# Minibinder variants against a Cytophagales heme oxygenase

The target was heme oxygenase from Cytophagales.

Target sequence: MTVSAGSADVLTRLRQETRPYHDALEANEFNQQLKAGTPTEAAAARFLAKLYGFVVPFEAQLRAHAEEFGPEWELTRRYRASLLHQDLPAAATLPLAPNLPPLHTRAQLLGAMYVLEGSTLGGQVISRQLAKAGIAARAYFSGHAEQTGPLWKSFVGLLAEAATPATTDEIVASAILTFQRLHAWIEQA

Starting binder sequence: SQARKNALSALDDILDTIEMLMSEGDFDKAAQFFEYAAELSKKIKKGEDSKEFIAKVRREKRKLQ

Modelled complex:
């Protein structure tokens, strides 16, 4: 992308500025097992349990602010907590993350959504790797199934339109903090 | 069948491409190749001929830097 004054700046900044934090998050034990071709059902369940603890309260905040997002955002198609319940039969007993990033403004929510919606693309790779290993807990990693690509494209298009010079810093900072808080939560025993 | 084996191999190649694009932070191109993976998966499930589609995807992959 050729950089111009402000037009696509938020997406370029998100890609560039979150990269170290995305890389740090991906260095977790479960992803190391995936890269080695040795994923286990137990490691997958532990990782999904951590995702449950983050995704459930995140989606609660997104629902509480749903009126700030017109129908073009298709929020009802983006919620995935039910998929974690499919993968984790005892989910009701799982702890929730106490330290979500701040999610009080639309800009903060957009930054966090960048992280969680973007993860659906990588989840397809994980889902296939788990299927090859015979691990059934794959509903969450399947993302939005056949709609994953279209929903990501729609989201980033709307994000680029919604971002302003006044809100771009807040969106980027929120995405960075979301990676950091998710990473800290996944690493917590 | 050999055609199915070839299609499954092509699907793995697309998934590898997605992983590479994700690691480079090029999520727009990653989403494009995800759509290719979804379409090929559908063709494999339905038993449809995928030879021409695979050739198209390989041409698109060659355009990457």
């Amino acid at each position: 992308m050729t950089v111009s004054a402000g037009s696509a700046d938020v997406l370029t900044r998100l890609r560039q500025e979150t990269r170290p934090y995305h890389d740090a998050l991906e260095a977790n034990e479960f992803n190391q097992q995936l890269k080695a071709g040795t994923p286990t059902e137990a490691a997958a369940a532990r990782f999904l349990a951590k995702l449950y603890g983050f995704v459930v309260p995140f989606e609660a905040q997104l629902r509480a602010h749903a009126e700030e997002f017109g129908p073009e955002w298709e929020l009802t198609r983006r919620y995935r907590a039910s998929l974690l319940h499919q993968d984790l039969p005892a989910a009701a007993t799982l702890p929730l993350a106490p330290n979500l990033p701040p999610l009080h403004t639309r800009a903060q929510l957009l930054g966090a959504m960048y992280v969680l919606e973007g993860s659906t693309l990588g989840g397809q790779v994980i889902s296939r790797q788990l299927a090859k290993a015979g691990i059934a807990a794959r509903a969450y990693f399947s993302g939005h199934a056949e709609q994953t690509g279209p929903l990501w494209k729609s989201f980033v298009g709307l994000l680029a339109e919604a971002a302003t010079p006044a809100t771009t810093d807040e969106i980027v900072a929120s995405a960075i903090l979301t990676f950091q808080r998710l990473h800290a939560w996944i690493e917590q025993a | 069948s050999q055609a199915r084996k070839n299609a499954l191999s092509a699907l793995d190649d697309i998934l590898d491409t997605i992983e590479m694009l994700m690691s480079e932070g090029d999520f727009d191109k990653a989403a494009q190749f995800f759509e290719y993976a979804a379409e090929l998966s559908k063709k494999i499930k339905k038993g449809e001929d995928s030879k021409e589609f695979i050739a198209k995807v390989r041409r698109e992959k060659r355009k990457l830097q």

All structures were computed, and each change in binding reflects how a prediction model rated the interface, not a measurement.

## 1. E24Q and E35H

The first variant combined E24Q in binder helix 1 with E35H in helix 2, and predicted affinity decreased relative to the starting design, which remained the reference. E24 had only grazed target R15 and R19, whereas E35 had formed a salt bridge with target K153. Histidine is mostly uncharged at neutral pH, so loss of that charge pair was a plausible cause. However, the variant could not be placed reliably on the target, and neither substitution was tested alone.

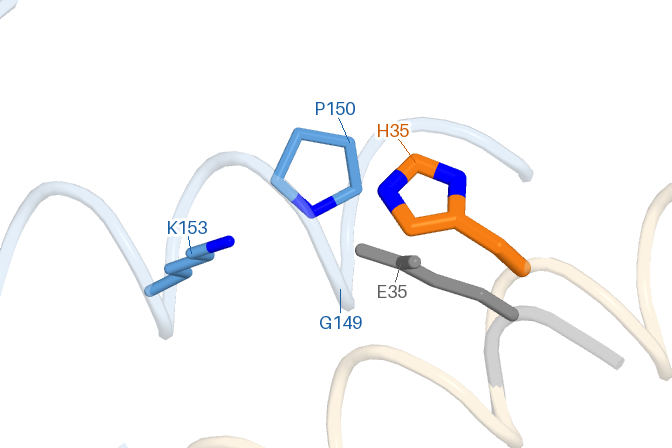
Binder substitution E35H, with the old side chain in gray, the new one in orange and target G149, P150 and K153 in blue. Dashes in these pictures mark polar contacts in a single prediction; the text counts only contacts that most of the models share.

## 2. F27E and K42E

With F27E and K42E, both in binder helix 2, predicted affinity stayed about the same. F27 had packed against target Y114 and W152, while K42 had made no consistent contact. Replacing a ring with a carboxylate beside two aromatic residues would normally be costly, so the contacts did not explain the result. The variant's binding geometry was also uncertain, and the pair was not kept.

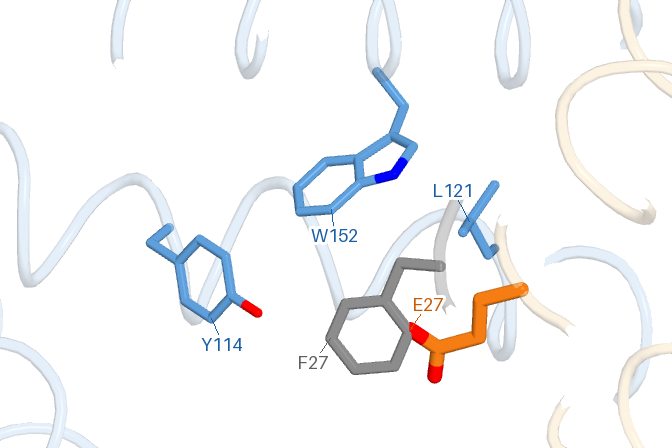
Binder substitution F27E with target Y114, L121 and W152.

## 3. G25W

G25W, in the loop between binder helices 1 and 2, left predicted affinity essentially unchanged. Glycine had made only marginal contact with target R15. Tryptophan lay against target R15, R19 and H22 and formed hydrogen bonds with R15. The backbone of binder S23 also gained a hydrogen bond to target R19, while binder A31 lost its packing against target L121. The added contacts brought no net benefit, and the reference kept its glycine.

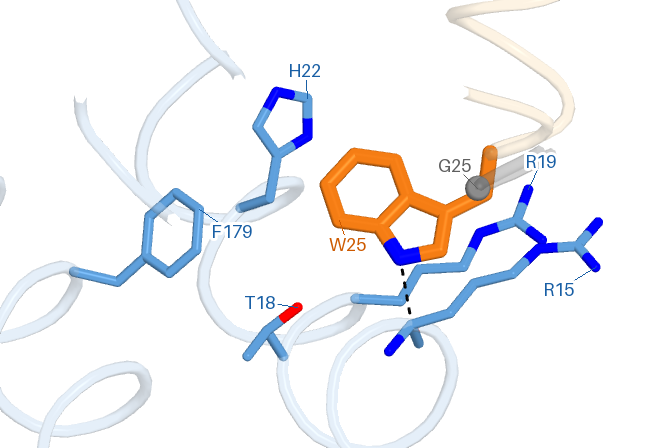
Binder substitution G25W with target R15, T18, R19, H22 and F179.

## 4. F34M

Predicted affinity was similar after F34M in binder helix 2. Phenylalanine had rested on target Q124 and T148. The more flexible methionine kept T148 and exchanged Q124 for L121 and G149, while binder A31 again lost contact with target L121. One hydrophobic arrangement seemed to serve about as well as the other, and the substitution was set aside.

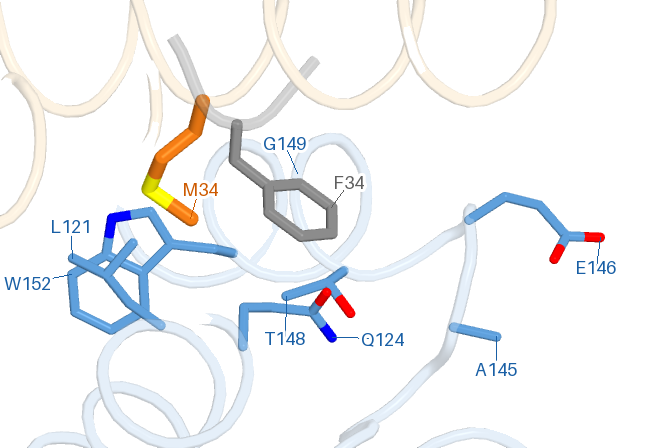
Binder substitution F34M among target residues including L121, Q124, T148 and G149.

## 5. E19A

E19A in binder helix 1 increased predicted affinity, and this variant became the reference. Both glutamate and alanine only brushed target V125. Elsewhere, binder F27 gained packing against target H22, and binder A31 lost its contact with target K153. The local contacts offered little explanation, although removing a charge beside a hydrophobic valine may have helped.

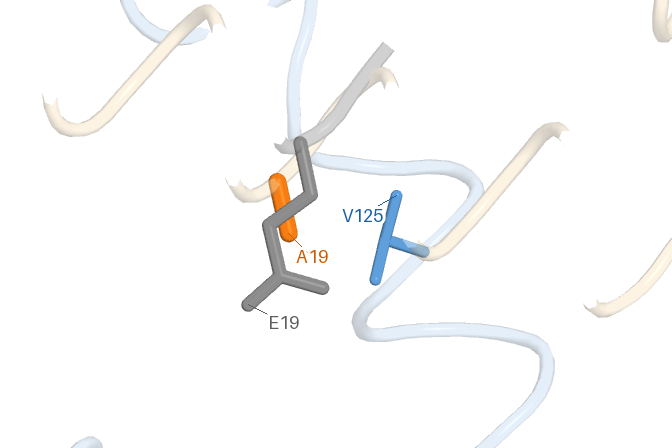
Binder substitution E19A beside target V125.

## 6. L8I

Made on the new reference, L8I in binder helix 1 had no appreciable effect on predicted affinity. Leucine had just reached target R128, and isoleucine made no lasting contact with the target. Such a peripheral contact probably contributed little to begin with. L8 was retained.

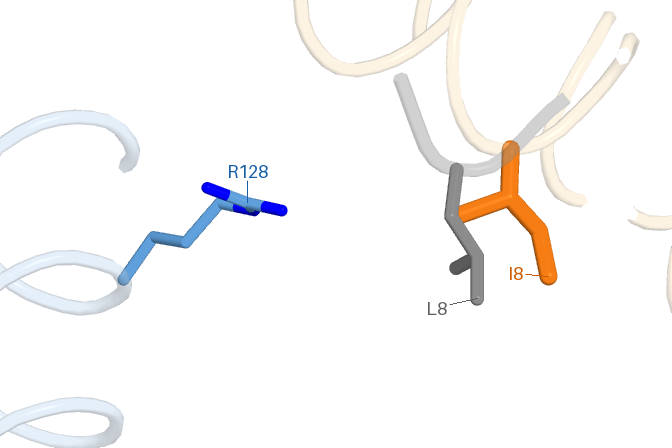
Binder substitution L8I with target R128.

## 7. D12Y

The helix 1 substitution D12Y left predicted affinity close to that of the reference. Aspartate had formed salt bridges with target R128 and K132, whereas tyrosine packed against R128 alone. An aromatic ring can lie favorably along an arginine, which may have offset the lost charge pairs. Alternatively, those salt bridges may have been worth little. The substitution was not carried forward.

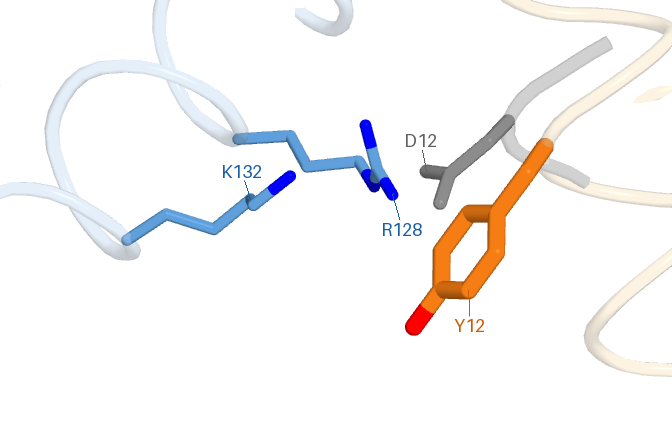
Binder substitution D12Y with target R128 and K132.

## 8. A31I

Predicted affinity decreased sharply with A31I in binder helix 2. In the reference, the alanine methyl group sat against target L121 and W152. Isoleucine is also hydrophobic but much bulkier, and it probably did not fit where the two proteins approached so closely. No dependable model of the complex emerged to confirm a clash. A31 was kept.

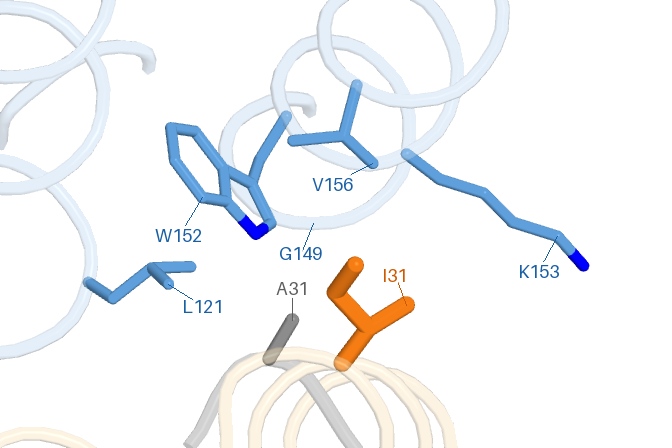
Binder substitution A31I with target L121, G149, W152, K153 and V156.

## 9. A19G

A19G, in binder helix 1, made little difference to predicted affinity, and alanine stayed in the reference. Glycine, like alanine, made only glancing contact with target V125. Because glycine lacks the methyl group and favors helices much less, the earlier benefit of E19A seemed to come more from removing glutamate than from adding alanine.

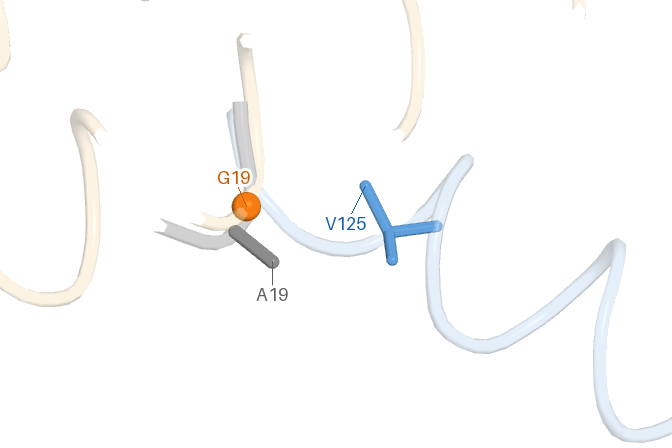
Binder substitution A19G beside target V125.

## 10. L15F

L15F in binder helix 1 produced a large increase in predicted affinity. Phenylalanine lay against the same target residues as leucine had: Q124, V125 and R128. Its broad, flat ring probably covered this stretch of target helix more fully. New contacts also appeared elsewhere, as binder L11 packed against target R128, binder Q32 hydrogen-bonded to target K153, and binder F34 reached target A145. The reference now carried E19A and L15F.

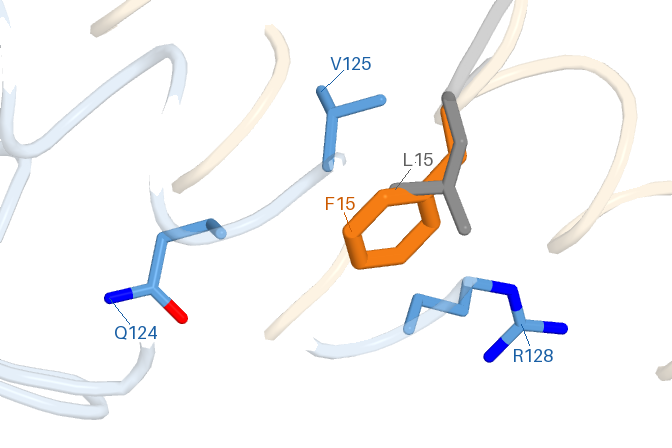
Binder substitution L15F with target Q124, V125 and R128.

## 11. A30Q

When A30Q was introduced into binder helix 2, predicted affinity decreased steeply. Alanine had made only slight contact with target L121, and the glutamine variant had no reliable placement on the target. A longer, polar side chain may have been hard to accommodate near that leucine or within the binder itself. The reference was unchanged.

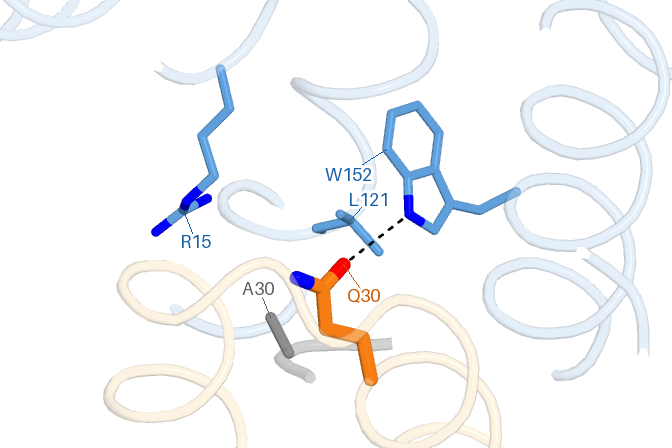
Binder substitution A30Q with target R15, L121 and W152.

## 12. A30V

A30V, at the same helix 2 position, also caused a large decrease in predicted affinity and was dropped. Again the bound arrangement was uncertain. Valine is nonpolar and should be chemically compatible with target L121, so polarity alone could not account for both results. Since glutamine and valine are both larger than alanine, lack of room was the simpler inference.

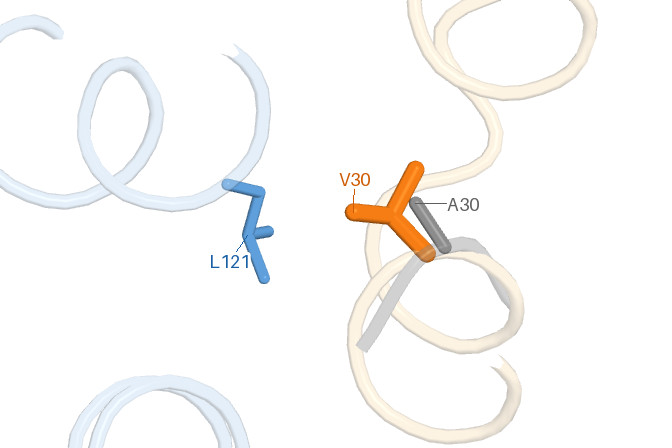
Binder substitution A30V near target L121, with the variant superimposed on the earlier design's pose.

## 13. F15N

F15N in binder helix 1 greatly decreased predicted affinity. Asparagine kept contact with target R128 but lost the packing that phenylalanine had made against Q124 and V125. Binder F34 also exchanged target A145 for L121. Together with L15F, this suggested that the site rewarded a large nonpolar surface, which a short amide could not supply. F15 stayed.

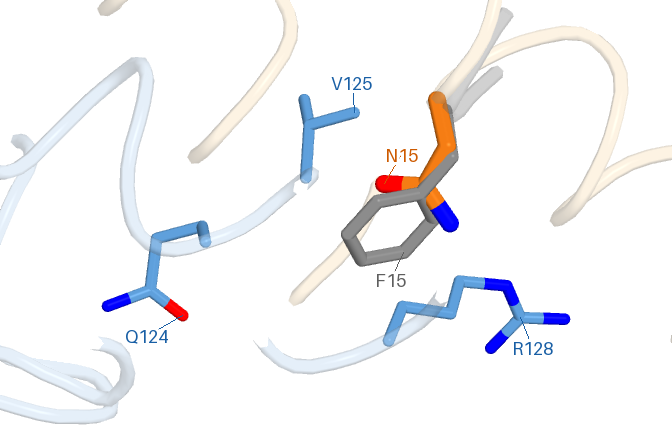
Binder substitution F15N with target Q124, V125 and R128.

## 14. L8R

Predicted affinity held roughly steady with L8R in binder helix 1. Arginine, like leucine, only skimmed target R128, and bringing the two positive residues near each other carried no evident penalty. As with L8I, the position appeared too peripheral to matter much, and the substitution was not adopted.

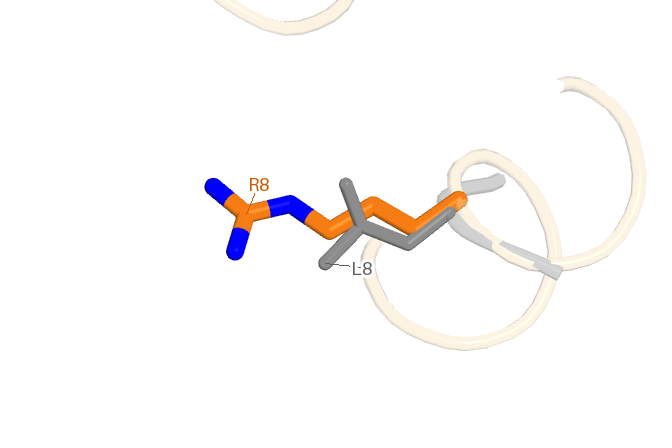
Binder substitution L8R, with no target residue near enough to be drawn.

## 15. D28N and F34V

Together, D28N and F34V in binder helix 2 strongly increased predicted affinity, and both entered the reference. Asparagine preserved the hydrogen bond that aspartate had made to target W152, but without the charge. F34 had contacted target Q124, A145, E146 and T148, whereas the smaller valine packed against L121, Q124 and T148. Binder F27 also gained contact with target L121, and the backbone of binder E24 formed a hydrogen bond to target R15.

Less bulk at position 34 may have let the helix settle closer, and a neutral residue at position 28 may have been easier to bury. Neither substitution was tested alone, so their contributions could not be separated.

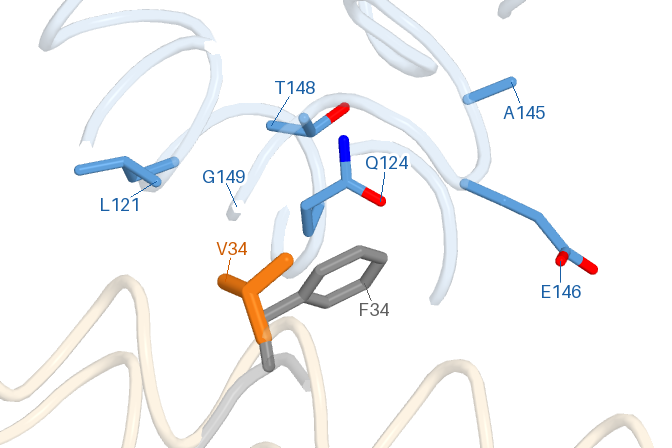
Binder substitution F34V with target L121, Q124, A145, E146, T148 and G149.

## Final design

The best design carried L15F, E19A, D28N and F34V. Its predicted affinity was far higher than that of the starting design, and its interface was modelled with confidence.

Final binder sequence: SQARKNALSALDDIFDTIAMLMSEGDFNKAAQFVEYAAELSKKIKKGEDSKEFIAKVRREKRKLQ

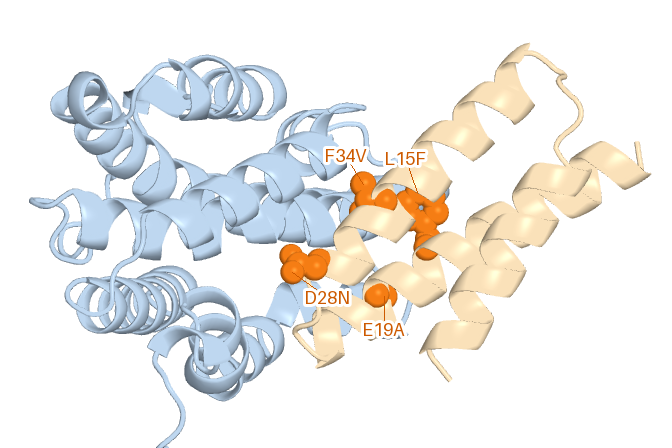
The whole final complex, with the target in pale blue, the binder in pale orange and the side chains that differ from the start as orange spheres.

## What the predictions favored

The predictions favored a hydrophobic core spread over two binder helices. On helix 1, the clearest preference was for a large aromatic residue at position 15, against target Q124, V125 and R128. Binder I18 and A19 also met V125, with a small, uncharged residue preferred over glutamate at position 19, and binder M22 covered target L121 and G122. On helix 2, F27 contacted target H22, Y114, G118, L121 and W152, although its only test did not establish a need for the ring. Asparagine at binder position 28 and valine at 34 were favored as a pair.

Polar contacts surrounded this core. Binder residues 23 to 26 engaged target R15 and R19, largely through the backbone, and binder Q32 and E35 met target K153. Binder D12 paired with target R128 and K132, although tyrosine did about as well there, and positions 8 and 25 also tolerated the replacements tried.

The predictions argued most strongly against side chains larger than alanine at binder positions 30 and 31, and against a small polar residue at position 15. More tentatively, they favored keeping an acidic residue at position 35, opposite target K153.